Nanobody Design Against a DUF3574 Domain-Containing Protein

The target was a DUF3574 domain-containing protein from Acetobacteraceae: MTPFRCLIPLLLLAACATPQPPAACPPGLQQATVAEAYFGRTSPARAEITEEEWRGFLADTVTPAFPDGLTALDGAGQWRDARGRILLERSKVLVLVLPGTDPAAARARLLPVENAWKARFNQQSVLTVLRGACVSF

The starting binder was a nanobody (VHH): QVQLQESGGGLVQAGGSLRLSCAASGSTGRFSYMGWYRQAPGKQREFVAISPWKFTAYAGSVKGRFTISRDNAKNTVYLQMNSLEPEDTAVYYCNVELRLRQYWGQGTQVTVSA

Structure prediction before any mutation:
Amino acid sequence: MTPFRCLIPLLLLAACATPQPPAACPPGLQQATVAEAYFGRTSPARAEITEEEWRGFLADTVTPAFPDGLTALDGAGQWRDARGRILLERSKVLVLVLPGTDPAAARARLLPVENAWKARFNQQSVLTVLRGACVSF
Amino acid sequence: QVQLQESGGGLVQAGGSLRLSCAASGSTGRFSYMGWYRQAPGKQREFVAISPWKFTAYAGSVKGRFTISRDNAKNTVYLQMNSLEPEDTAVYYCNVELRLRQYWGQGTQVTVSA
């Protein structure tokens, strides 16, 4: 007379989450993607990138790609490297408000600008943050 | 008012090519970008390709197979689609932006048979 041990089935029910539709904005606001791109100003191959060099890049590359408006901010960043050191780097932060634009399209619009920065100034990467927003003008 | 007219869609066998065109009328301003989206049955509209100013960028699924180009004299954007796969079957929409306003074409059907 062997007692059957009840095996509790560990069924991880995968929730069948339907893709959430884009959130509707309140009346008077419209959907946008806000992009923030952090352009570091240091490189091992040269002196720190200057304000004049930034203004030139803005005028010949960024403004033509985003002619309807942009904001540039000064950033003072720091990091802990793999050796535990705190590294300081000044940056320019490009803020773009892109109405009617999903994150994939926003990424695609910004990527050539990031690549131009890296090529012109021998930079390894650009930190880019995308988020959804509701905006009014 | 900006008006967009797509053309060049149709039926093609897998591995084939199509070229889409989108002519913009009703504006003399420079578009911030011209681009293409697509929507397959039962799916959300998805980004395909975009040309802001003189740059181009692509969704990962089409990179290397599709090429976007513009003829600014004609206010026309093109999408050359090569090496078409059944998964490329969708309605393709032209999309432009002028002074922060989005404009959309009516769409052109692309069907890729196995």

The site comprised the target's helical residues D60, T61, P64, A65, A104, A105, A108, R109, P112 and V113, strand residue P99, and loop residues P67, D68, G100, D102 and F137. Numbering runs sequentially along each chain, not by an antibody scheme.

At the start, the nanobody's CDR2 lay across the helices, while CDR1 reached the target's P67, D68 and R109. CDR3 met the target's loops and formed a salt bridge with R109, and framework residues covered D102, A104, A105 and A108. All structures and binding effects described here were computed, and none was tested by experiment. Each mutant was made from, and compared with, the best design so far, called the working design.

1. Q102N, in the binder's CDR3, ranked worse. The glutamine had hydrogen-bonded to the backbone of the target's P99 and rested against G100, whereas the mutant could not be placed reliably. Asparagine has the same amide on a chain one carbon shorter, so it may have fallen short of that backbone. Q102 was retained.

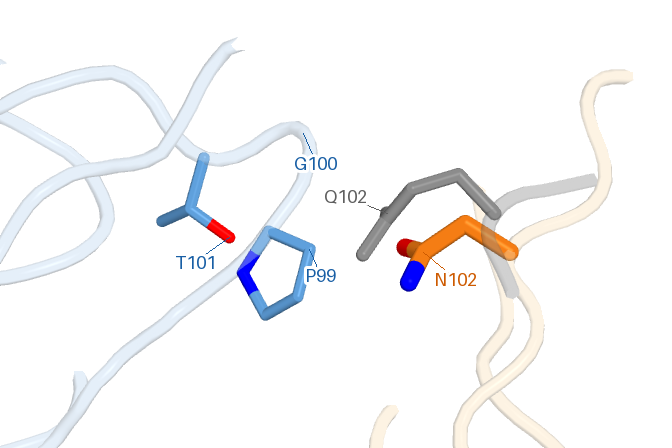
Q102N overlaid on the earlier pose near the target's P99, G100 and T101, with the old side chain gray, the new one orange and target residues blue. These views use one predicted model apiece and draw its polar contacts as dashes; the discussion ignores those that don't recur across predictions.

2. W53Y, in CDR2, left the ranking essentially unchanged. Tryptophan had covered the target's D60, T61 and P64, while tyrosine touched P64 and A65. One aromatic ring apparently stood in for the other on this stretch of helix, and the replacement was not adopted.

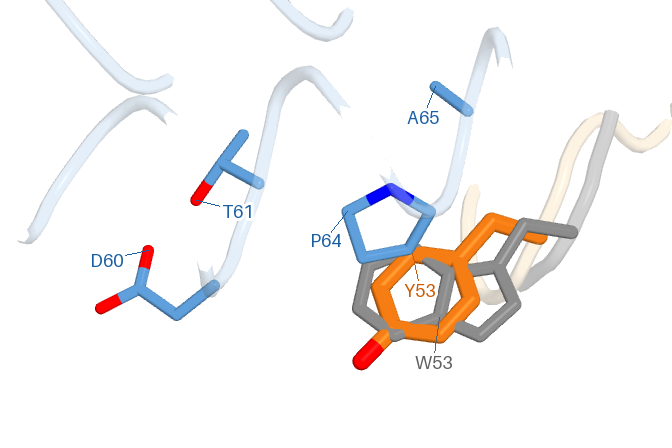
W53Y with the target's D60, T61, P64 and A65.

3. With L100A in CDR3, predicted affinity fell. Leucine had lain against the target's D68, P99 and F137, and the alanine mutant gave no trustworthy model of the complex. A methyl group was probably too small to span those residues, so leucine stayed.

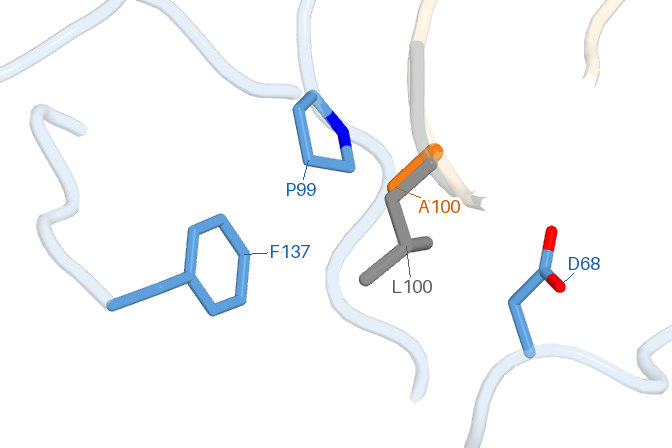
L100A beside the target's D68, P99 and F137.

4. Q102E ranked lower, and its position on the target was uncertain. Glutamate matches glutamine in length but carries a negative charge and cannot donate a side-chain hydrogen bond to the backbone of the target's P99. Together with Q102N, this suggested that both reach and a neutral amide mattered. The working design kept Q102.

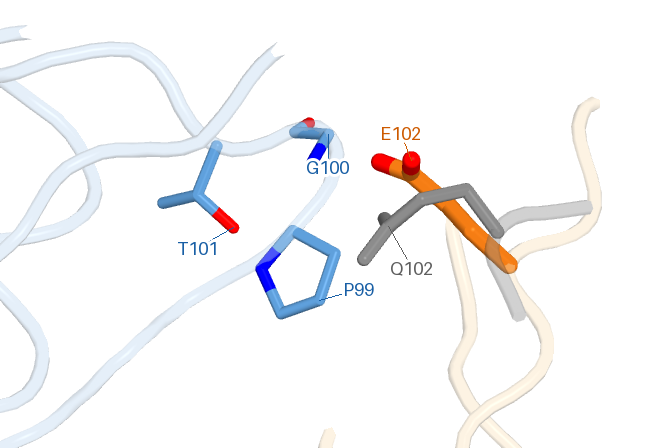
Q102E superimposed on the earlier pose, with the target's P99, G100 and T101.

5. The modelled interface improved with P52F in CDR2. Proline had touched only the target's R109, while phenylalanine kept that contact and extended to A65 and P112. The broad ring plausibly filled a space lined by alanine, proline and the hydrocarbon part of the arginine. F52 entered the working design.

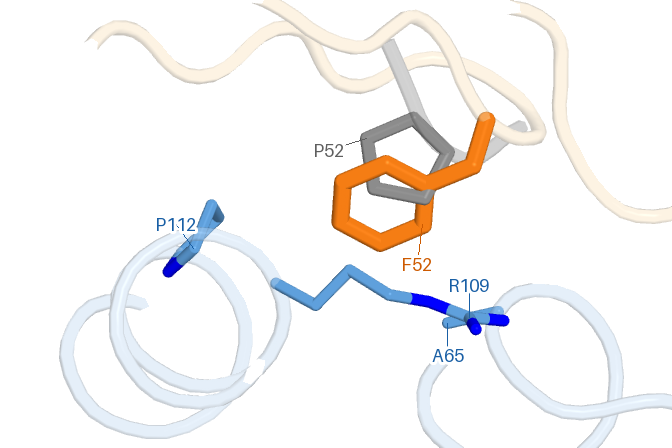
P52F among the target's A65, R109 and P112.

6. F52E and W53Y together ranked far worse. F52 had contacted the target's A65, R109 and P112, and W53 had contacted D60, T61 and P64, but no dependable arrangement emerged for the mutant. A carboxylate in largely nonpolar surroundings was the likelier problem, since tyrosine had been tolerated earlier, though this pair could not separate the effects. Both replacements were dropped.

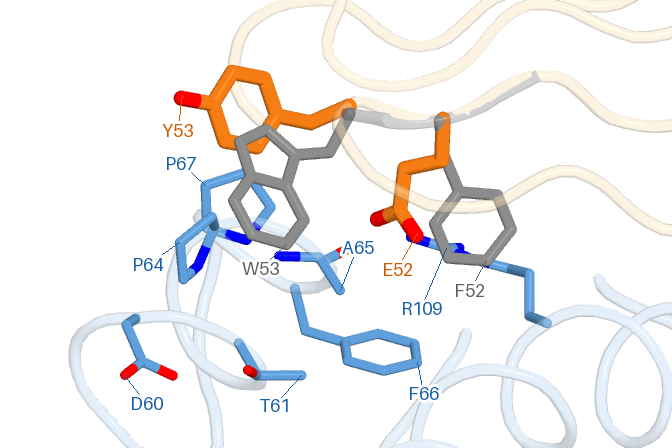
F52E and W53Y laid onto the earlier pose, with the target's D60, T61, P64, A65, F66, P67 and R109.

7. T56V, also in CDR2, made no appreciable difference to predicted affinity. Threonine and valine alike only grazed the target's P112, so exchanging a hydroxyl for a methyl presumably had little to act on. T56 remained.

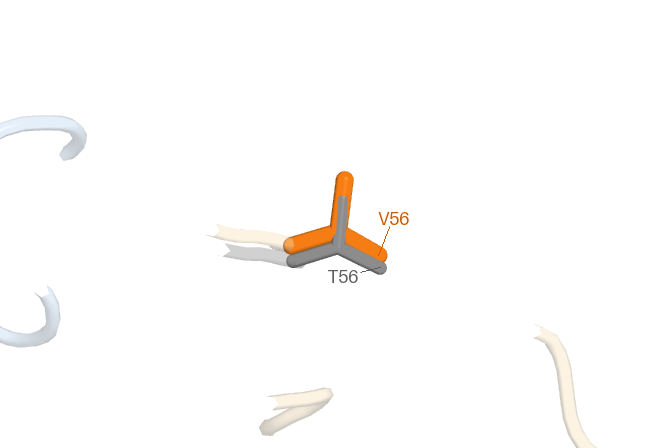
T56V, with no target residue near enough to be drawn.

8. W53Y, now made alone alongside F52, ranked higher. Tyrosine preserved the tryptophan's contacts with the target's D60, T61 and P64, added A65, and hydrogen-bonded to the backbone of D60. That bond had been absent when the same replacement was made next to P52, so the neighboring residue seemed to influence how the ring sat. Y53 was carried forward.

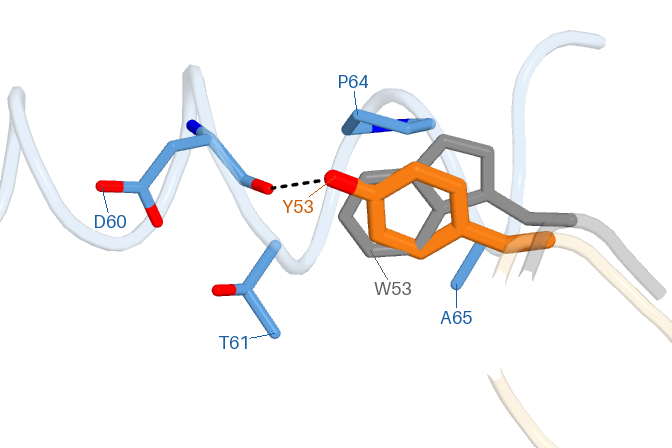
W53Y against the target's D60, T61, P64 and A65.

9. Predicted affinity fell sharply with Y53N. Tyrosine had supplied both a broad surface and the bond to the target's D60 backbone, and without it the binding geometry was unresolved. Asparagine can form hydrogen bonds, but it probably lacked the reach and area of a large ring. Y53 was kept.

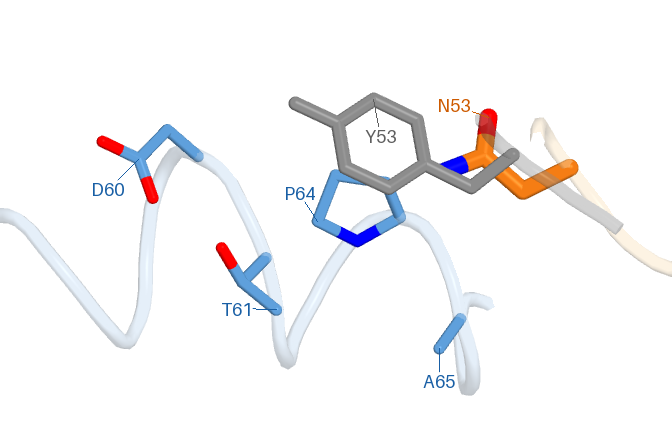
Y53N near the target's D60, T61, P64 and A65.

10. F52D ranked far lower and yielded no credible placement. It removed the ring lying between the target's A65, R109 and P112. Although aspartate might seem a natural partner for R109, the result suggested that this spot called for nonpolar contact, in keeping with the earlier mutant containing F52E. The working design stood.

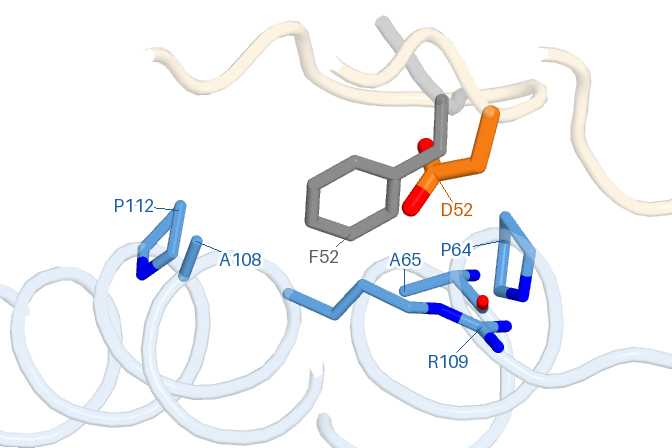
F52D with the target's P64, A65, A108, R109 and P112.

11. F55R, in CDR2, ranked much worse. In the working design, F55 sat against the target's T61, P112 and V113; with arginine, the complex could not be modelled with confidence. A flexible, charged side chain was probably a poor match for this mostly hydrophobic patch, and phenylalanine was retained.

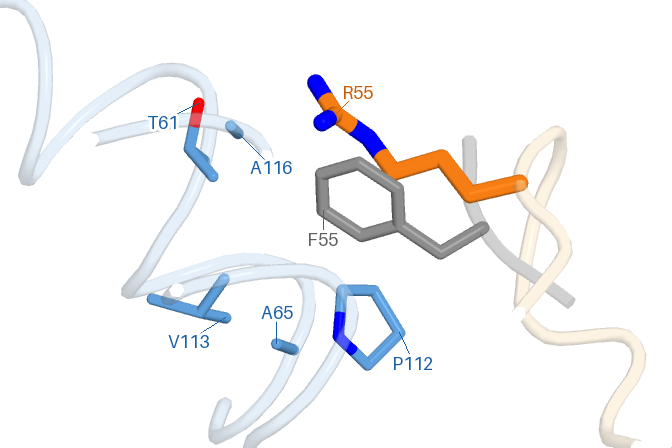
F55R beside the target's T61, A65, P112, V113 and A116.

12. The modelled interface deteriorated with Y53H. Histidine still touched the target's P64 but gave up D60, T61, A65 and the hydrogen bond. Elsewhere, the binder's R99 lost a bond from its backbone to the target's D68. The smaller, more polar ring apparently covered less helix than tyrosine or tryptophan, and it was rejected.

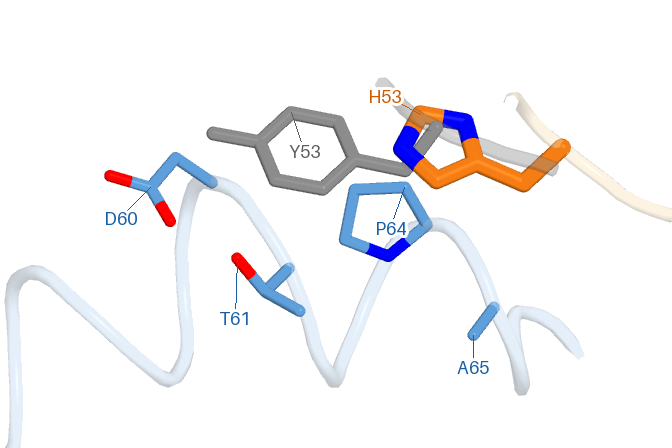
Y53H with the target's D60, T61, P64 and A65.

13. F52V ranked far below the working design and was discarded. Valine held on to the target's A65 and R109 but missed P112, and the binder's framework Y37 lost its hydrogen bond to the target's D102. Hydrophobicity alone seemed insufficient, and the distant loss hinted that the whole nanobody had shifted.

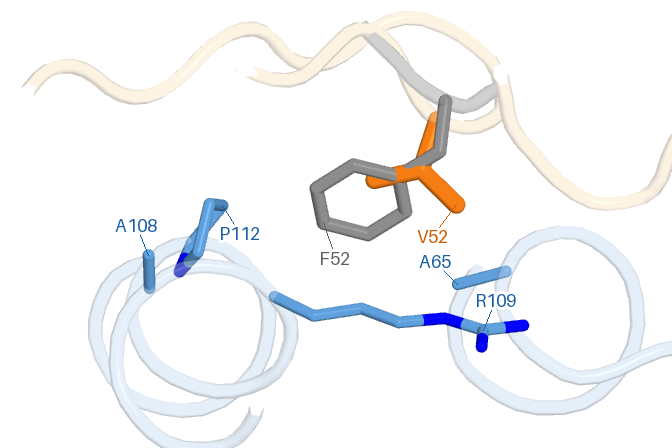
F52V among the target's A65, A108, R109 and P112.

14. With F52I, predicted affinity dropped steeply. Isoleucine touched the target's A65, F66 and R109 but not P112. The binder's Y37 gained a contact with the target's A105 and again lost its bond to D102. The new contacts did not compensate, suggesting that a branched chain could not mimic the long, flat ring. F52 stayed.

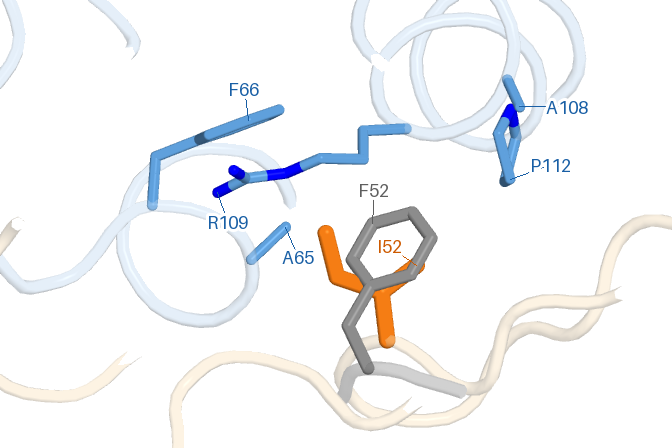
F52I with the target's A65, F66, A108, R109 and P112.

15. A57G in CDR2 and L100R in CDR3 together ranked better. Alanine had rested on the target's A108, which glycine scarcely reached. Arginine kept leucine's contacts with D68 and F137, along with a bond from its own backbone to D68. It gave up the target's P99 but added a hydrogen bond to the D68 backbone, while the binder's R99 lost its backbone bond to D68. A long, positive side chain may have suited this acidic spot, but neither replacement was tested alone, so the gain could not be assigned. Both were kept.

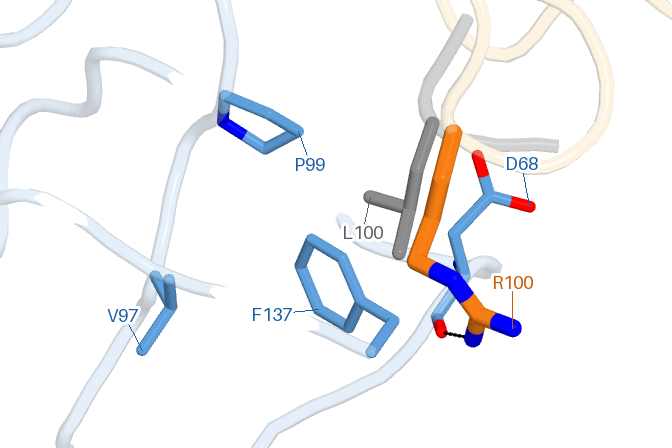
L100R near the target's D68, V97, P99 and F137.

The best design overall carried P52F, W53Y, A57G and L100R. It ranked far above the start, and its interface was predicted with confidence.

Its sequence was: QVQLQESGGGLVQAGGSLRLSCAASGSTGRFSYMGWYRQAPGKQREFVAISFYKFTGYAGSVKGRFTISRDNAKNTVYLQMNSLEPEDTAVYYCNVELRRRQYWGQGTQVTVSA

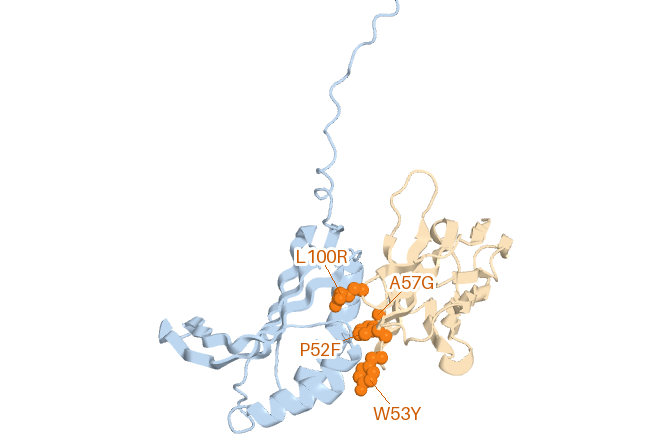
The whole final complex, with the target pale blue, the binder pale orange and side chains that differ from the start as orange spheres.

For this target, the predictions favored three aromatic residues in the binder's CDR2. F52 spanned the target's A65, R109 and P112; Y53, with F52 beside it, lay along T61, P64 and A65 and bonded to the D60 backbone; and F55 covered T61, A65, P112 and V113. In CDR3 they favored glutamine at 102, reaching the target's P99 backbone, and a sizeable side chain at 100 against D68 and F137, either leucine or, in combination with G57, arginine. The binder's Y37 bond to D102, E97 salt bridge with R109, and F47 contacts with A104, A105 and A108 were also present in the final model, though those positions were never varied. The predictions argued against acidic or branched aliphatic residues at 52, smaller polar residues at 53, arginine at 55, alanine at 100, and a shorter or acidic side chain at 102.